User: The target is an LLM class flavin-dependent oxidoreductase from the Terrabacteria group.

Target sequence: MLPIVARQADAWHAFGSDDSLARKSRLLDQLAEKAGRDPNAILRSASLSLSRPWDQVRRRAAHLRAAGFGYLIAEWPSEGKGRLSEFVEKVLPELAG

Starting nanobody, numbered sequentially along the chain: QVQLQESGGGLVQAGGSLRLSCAASGTIAGYLGLGWYRQAPGKEREFVAAIARGGSTDYADSVKGRFTISRDNAKNTVYLQMNSLKPEDTAVYYCAVLGINLRRGTLDDYWGQGTQVTVSS

Structure prediction before any mutation:
């Protein structure tokens, strides 16, 4: 999977825990370099639940950013639009480095 | 990646019904909660309805009781059944996923091309 992504893909969406994704992302860096590609040419994305305590949301986003992920695909929160609004007001501004 | 294709728009008389479809494809299509938004000429895009991956739904107050969102997981398709349509519902309807750009700290939704709904009085 990752060797093919490293050689050919412009984007990669990954599933797993923060640690698992960090390991896969580091492996992807190594494989892309070995294939002669800039590792930053690969857009990396993962999923994010907005229904967890905001500390946990912040920590996951920060870990994934540090691991080279540039995009997160959020699940629509089961609590509804109000939870999304709270995320946008309270959490999202802190995610920009 | 995800690609979104809306369909089902058209011209309908007030009081009528339409069903919109949003077909999602790509690597993560089966993991998406999807939302419907609409934009009338000269107005900002506004939220209409959403369905989470687990099936819970949310609606704008202006459409509650008239619109129903549902999903077919086997087809990766979300539907918006629109009943009791009013001229105020006239807009381009878009389906979207919630994308978070971590470098900008912005909510960068992925949008489809949109489908026009026109409700005549």
């Amino acid at each position: 999977m990752l060797p093919i992504v490293a050689r050919q893909a412009d984007a990669w969406h990954a599933f797993g825990s923060d640690d698992s994704l960090a390991r896969k992302s580091r492996l992807l860096d190594q494989l892309a370099e070995k294939a002669g590609r800039d590792p930053n040419a690969i857009l990396r994305s993962a999923s994010l639940s907005l229904s967890r305590p905001w500390d946990q949301v912040r920590r996951r986003a920060a870990h994934l950013r540090a691991a080279g992920f540039g995009y997160l695909i959020a699940e629509w929160p089961s609590e509804g639009k109000g939870r999304l609004s709270e995320f946008v007001e309270k959490v999202l501004p802190e995610l920009a480095g | 990646q995800v690609q979104l294709q809306e369909s089902g728009g058209g011209l309908v008389q007030a009081g009528g019904s339409l069903r919109l479809s949003c077909a999602a494809s790509g690597t993560i299509a089966g993991y998406l909660g999807l939302g419907w938004y609409r934009q009338a000429p000269g107005k900002e895009r506004e939220f209409v309805a959403a369905i989470a991956r687990g099936g819970s739904t949310d609606y704008a107050d202006s459409v509650k009781g008239r619109f129903t969102i549902s999903r077919d997981n086997a087809k990766n398709t979300v539907y918006l059944q629109m009943n009791s349509l009013k001229p105020e519902d006239t807009a381009v309807y878009y389906c979207a996923v919630l994308g978070i750009n971590l470098r900008r700290g912005t909510l960068d939704d992925y949008w489809g091309q949109g489908t026009q709904v026109t409700v005549s009085s």

Model: Every structure here, and every gain, loss or lack of change, is computed rather than measured.

User: The first nanobody mutant has arginine in place of Gly99, threonine in place of Ile100, glutamate in place of Asn101 and valine in place of Leu107. Ile100 pairs backbones with target Leu72 and touches target Phe87; the others only graze the target. What happens?

Model: The modelled interaction gets much weaker. No reliable binding arrangement emerges, so contacts cannot tell us which substitution is responsible.

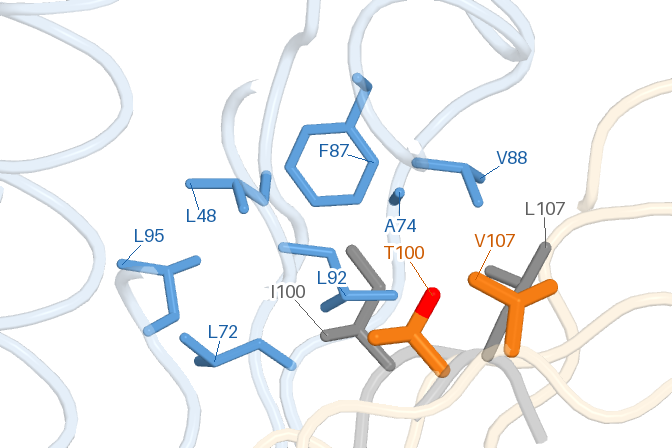
Threonine in place of Ile100 and valine in place of Leu107 near target Leu72, Phe87 and Val88, with old side chains gray, new ones orange and target residues blue. Here and below, any dashes link polar atoms that lie close in one sampled model; the text follows the consensus of the predictions, so the two can differ.

User: What about alanine in place of Gly35, which has no stable contact?

Model: Predicted affinity is higher, and this mutant becomes the incumbent, the design that subsequent substitutions build on. The added methyl group meets target Trp76, probably filling a small gap beside the ring.

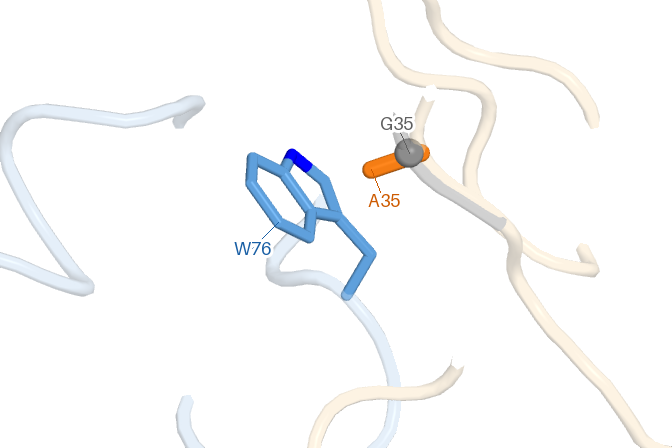
Alanine in place of Gly35, with target Trp76.

User: Next come phenylalanine in place of Leu32, asparagine in place of both Gly33 and Asp58, and isoleucine in place of Gly99. Asp58 touches target Gly80 and hydrogen-bonds to the backbone of target Lys81; the others make little or no contact.

Model: The combination is predicted to be advantageous and is kept. The nanobody shifts: Phe32 rests on target Ile73, Ile99 on target Tyr71, and Asn33 hydrogen-bonds to target Ile73, Ala74 and Trp76. These gains may outweigh the bond lost at position 58, though no substitution can be credited individually.

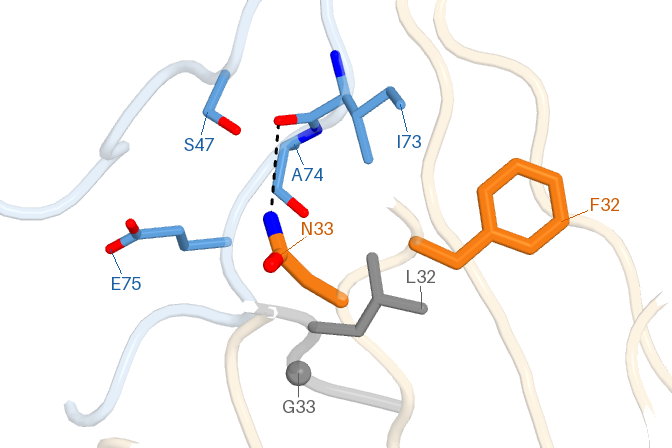
Asparagine in place of Gly33 and phenylalanine in place of Leu32, with target Ile73, Ala74 and Glu75.

User: And leucine in place of Tyr31, which lies against target His13 and Phe15?

Model: That gives a poorer predicted binder. Leu31 keeps target His13 but loses target Phe15, suggesting that tyrosine's ring spans this aromatic pair better.

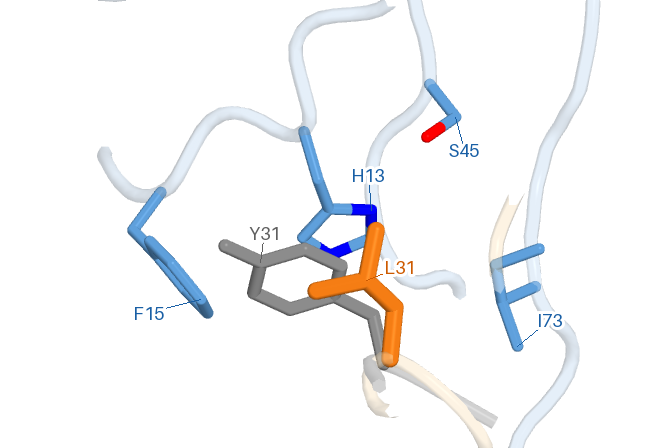
Leucine in place of Tyr31, with target His13 and Phe15.

User: Consider leucine in place of Ile28, which touches target Ile73, with glutamine in place of Gly105, which skims target Leu92, Leu95 and Ala96.

Model: The predicted effect is positive, and both join the incumbent. Leu28 contacts target Ala11, while Gln105 hydrogen-bonds to the backbone of target Leu92 and touches target Leu95. Either could help secure an edge of the interface.

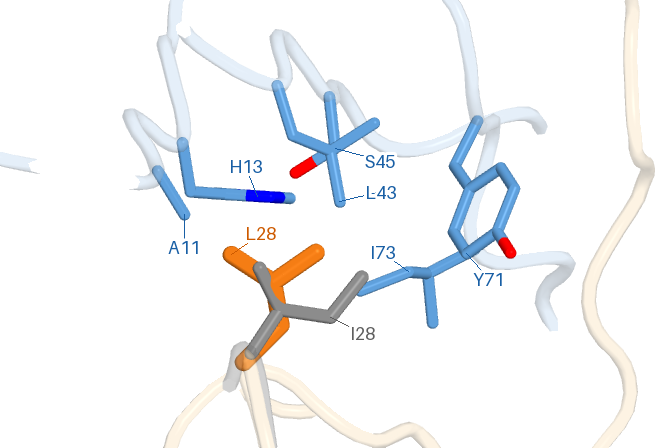
Leucine in place of Ile28, with target Ala11 and Ile73.

User: How does lysine in place of Asn33 fare? The asparagine side chain hydrogen-bonds to the backbone of target Ile73 and Ala74.

Model: Predicted affinity is lower. Lys33 forms a salt bridge with target Glu75, but both bonds disappear, and binder Phe32 loses target Ile73. A short amide apparently suits this stretch of backbone better than a long, charged side chain.

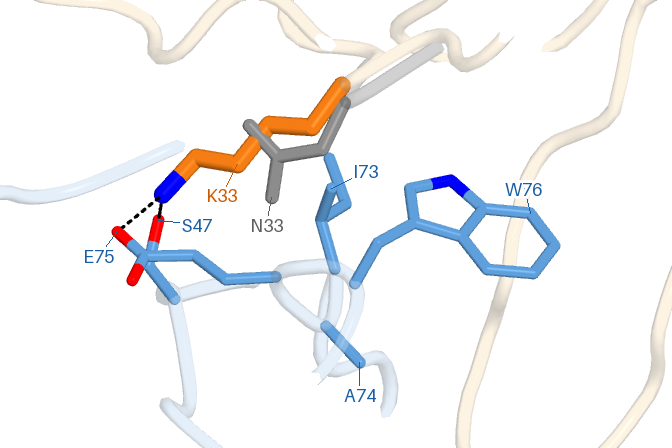
Lysine in place of Asn33, with target Ile73, Ala74 and Glu75.

User: Now take phenylalanine in place of Tyr31, aspartate in place of Asn58, and glycine in place of both Ala35 and Gln105. In that order, the old residues contact the target at His13 and Phe15, at Ser78, at Trp76, and at Leu92 and Leu95.

Model: This is predicted to be severely damaging. Asp58 regains its bond to target Lys81, but Phe31 and Gly35 have no lasting contacts, and Gly105 has only faint ones. Several losses probably add up.

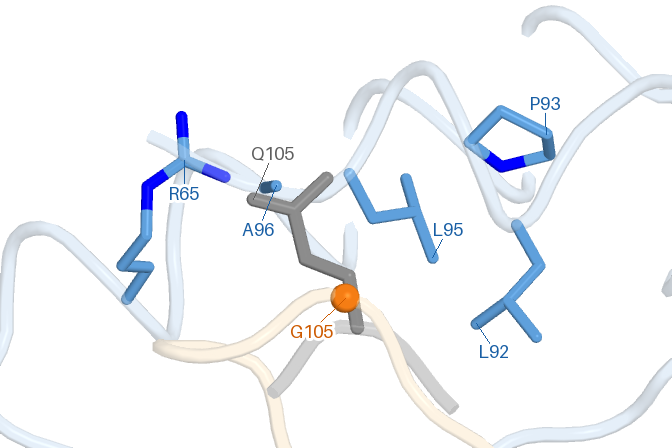
Glycine in place of Gln105, with target Leu92, Leu95 and Ala96.

User: What of phenylalanine in place of both Ala50 and Leu107, plus leucine in place of Gln105? Ala50 touches target Trp76, Leu107 touches target Leu84, Phe87 and Val88, and Gln105 bonds to target Leu92.

Model: The mutant is a far poorer predicted binder. Phe50 meets target Glu75 and Trp76, but binder Asn33 loses its bond to that tryptophan. Leu105 trades its hydrogen bond for packing, and Phe107 loses target Phe87. Crowding by the rings is one possible cause.

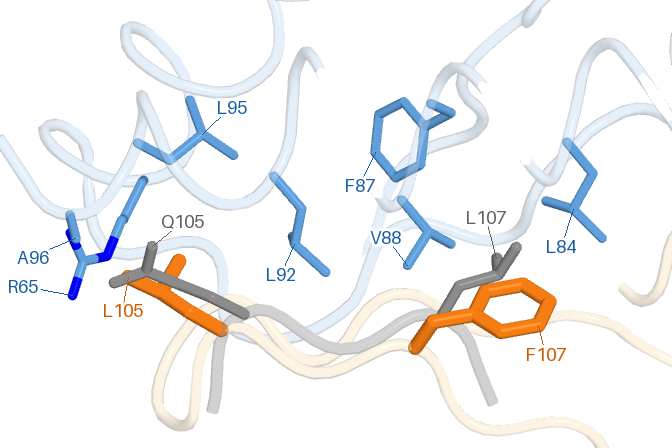
Leucine in place of Gln105 and phenylalanine in place of Leu107, with target Phe87, Val88 and Leu95.

User: Suppose we have isoleucine in place of Leu28, valine in place of Ile99 and glycine in place of Gln105. The old residues contact target Ala11, Tyr71 and Leu92, respectively.

Model: Predicted affinity is much lower. Ile28 swaps target Ala11 for target Ile73, Val99 retains target Tyr71, and Gly105 loses the hydrogen bond. Binder Leu107 also leaves target Leu84 and Phe87, so both edges may loosen.

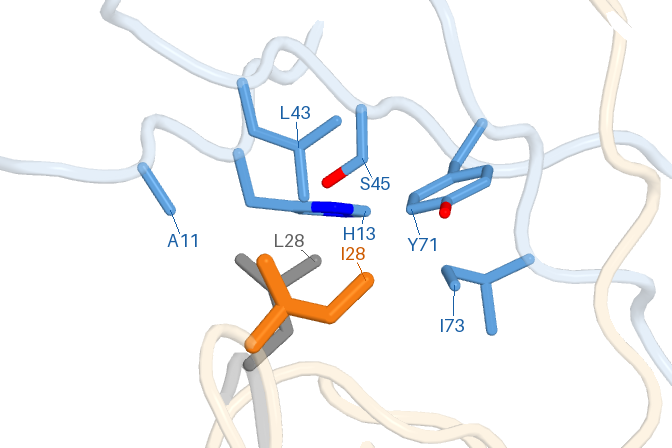
Isoleucine in place of Leu28, with target Ala11 and Ile73.

User: What does tyrosine in place of Ala50 do, given that the alanine sits against target Trp76?

Model: Its predicted effect is strongly negative. Tyr50 contacts target Glu75 instead, while binder Asn33 loses its packing against target Ala74 and its bond to target Trp76. As with phenylalanine, a ring here seems too bulky.

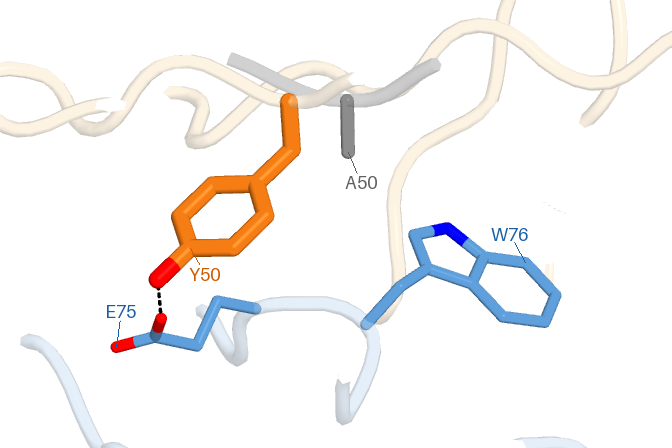
Tyrosine in place of Ala50, with target Glu75 and Trp76.

User: Another mutant has tryptophan in place of Val97, proline in place of Leu98 and isoleucine in place of Leu107. Val97 makes little contact, Leu98 pairs backbones with target Ala74, and Leu107 touches target Leu84, Phe87 and Val88.

Model: The modelled interaction gets far weaker. Trp97 adds little, Ile107 moves to target Val88 and Leu92, and Pro98 touches only target Trp76. Proline lacks a backbone amide hydrogen, which plausibly explains the lost pairing, although its effect is not isolated.

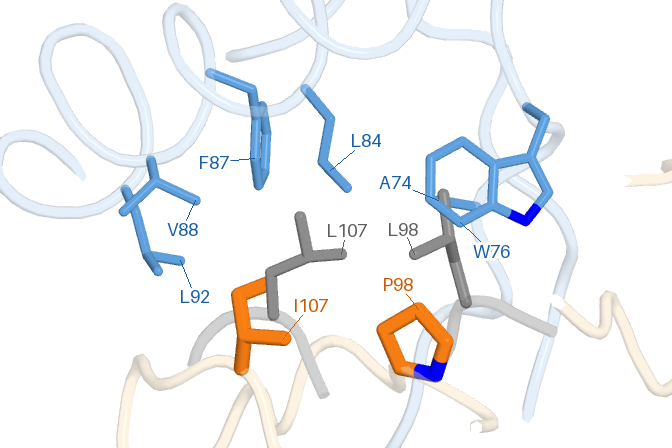
Proline in place of Leu98 and isoleucine in place of Leu107, with target Ala74, Trp76 and Val88.

User: How about isoleucine in place of the lightly engaged Val97, with leucine in place of Ile100, which touches target Leu48, Leu72 and Phe87?

Model: The pair is predicted to be tolerated, with no clear gain, so the incumbent stays. Leu100 preserves the backbone pairing and exchanges target Leu48 for target Leu95. This hydrophobic patch appears to accept either isomer.

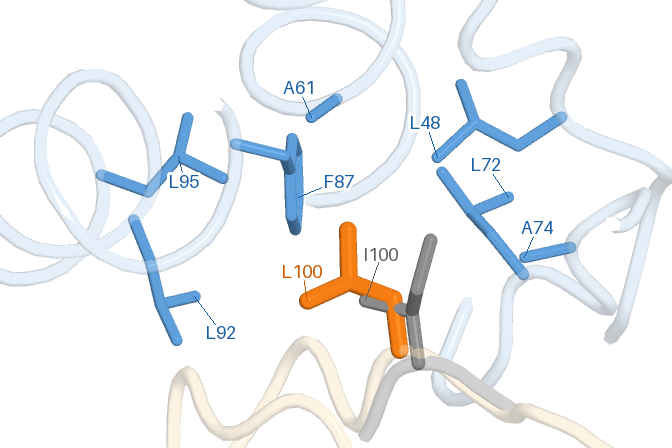
Leucine in place of Ile100, with target Leu48, Leu72, Phe87 and Leu95.

User: And arginine in place of Asn101, which leans on target Tyr71?

Model: Predicted affinity is essentially unchanged, and the substitution is not kept. Arg101 only brushes target Gly70 and Tyr71, while gains and losses elsewhere seem to cancel.

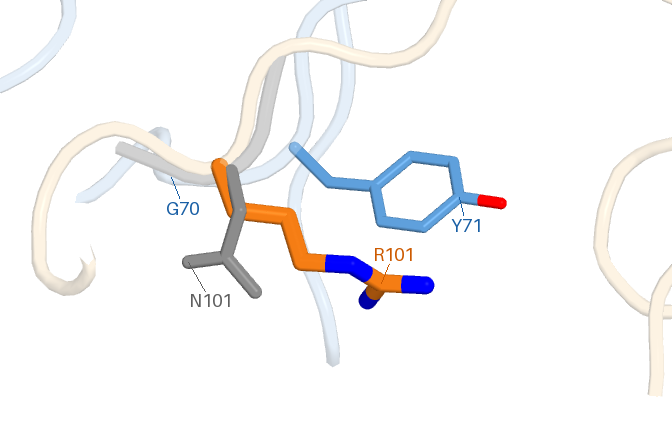
Arginine in place of Asn101, with target Gly70 and Tyr71.

User: What if arginine in place of Asn101 accompanies phenylalanine in place of Arg53 and methionine in place of Leu102? Asn101 touches target Tyr71, Arg53 has no consistent partner, and Leu102 contacts target Arg65, Phe69, Gly70 and Leu72.

Model: The modelled interaction gets stronger, and all three enter the incumbent. Phe53 meets target Phe15, and Arg101 rests on target Tyr71. Met102 loses target Phe69 but reaches target Ala61 and Leu95. Since arginine alone is neutral, the aromatic contact or methionine's flexible reach may be responsible.

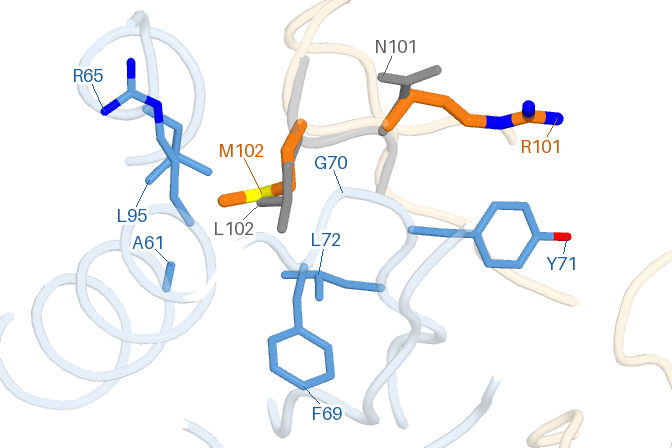
Methionine in place of Leu102 and arginine in place of Asn101, with target Ala61, Tyr71 and Leu95.

User: What happens with just isoleucine in place of Leu28, which now touches target Ala11 and Tyr71?

Model: It is predicted to be damaging. Ile28 again exchanges target Ala11 for target Ile73, and binder Thr27 loses its backbone hydrogen bond to target Tyr71. Branching nearer the backbone probably fits this loop less well.

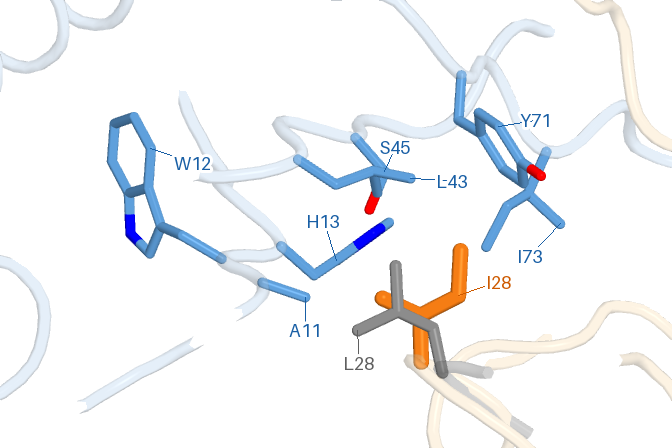
Isoleucine in place of Leu28, with target Ala11, Tyr71 and Ile73.

User: Consider tryptophan in place of Leu28, serine in place of Asn33, leucine in place of Phe53 and valine in place of Ile99. Their present partners include target Ala11, Ala74, Phe15 and Tyr71, respectively.

Model: This is a much poorer predicted binder. Trp28 hydrogen-bonds to target Ser45 but leaves target Ala11, and Ser33 lacks asparagine's bonds to target Ile73 and Ala74. Leu53 and Val99 retain the old partners, making positions 28 and 33 the likelier causes.

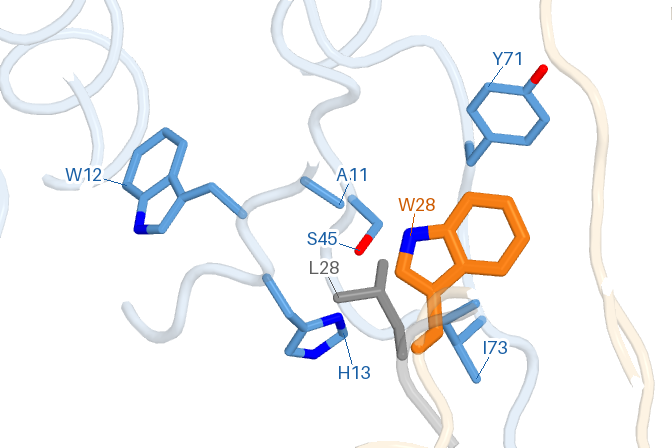
Tryptophan in place of Leu28, with target Ala11, Ser45 and Tyr71.

User: Which design is best overall, and what does this target want?

Model: The incumbent, a far better predicted binder than the starting nanobody, is: QVQLQESGGGLVQAGGSLRLSCAASGTLAGYFNLAWYRQAPGKEREFVAAIAFGGSTNYADSVKGRFTISRDNAKNTVYLQMNSLKPEDTAVYYCAVLIIRMRRQTLDDYWGQGTQVTVSS

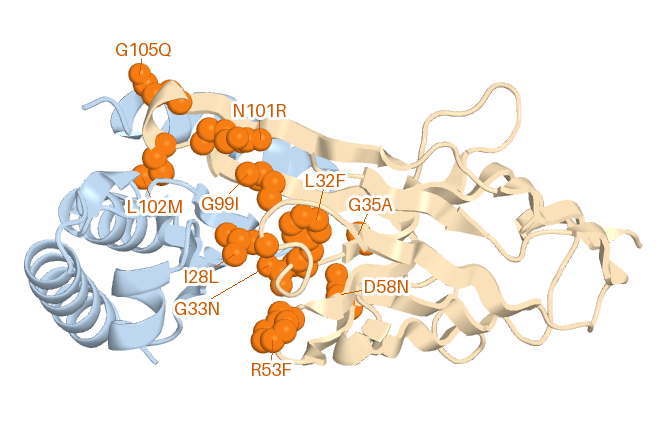
The whole final complex, with the target pale blue, the binder pale orange and side chains differing from the start as orange spheres.

The predictions favor backbone pairing of binder Leu98, Ile100 and Met102 with target Ala74, Leu72 and Gly70, supported by hydrophobic side chains there and at position 99. Around target Trp76, they favor small alanines at binder positions 35 and 50, with Asn33 bonding to the neighboring target backbone. They also prefer binder Tyr31 against target His13 and Phe15, and binder Leu28 against target Ala11.

Binder Phe32, Phe53, Asn58, Ile99, Met102 and Gln105 are supported only in combinations, while position 101 accepts asparagine or arginine. The predictions argue against rings at binder position 50, lysine at 33, leucine at 31, isoleucine at 28 and, less certainly, proline at 98 or glycine at 105.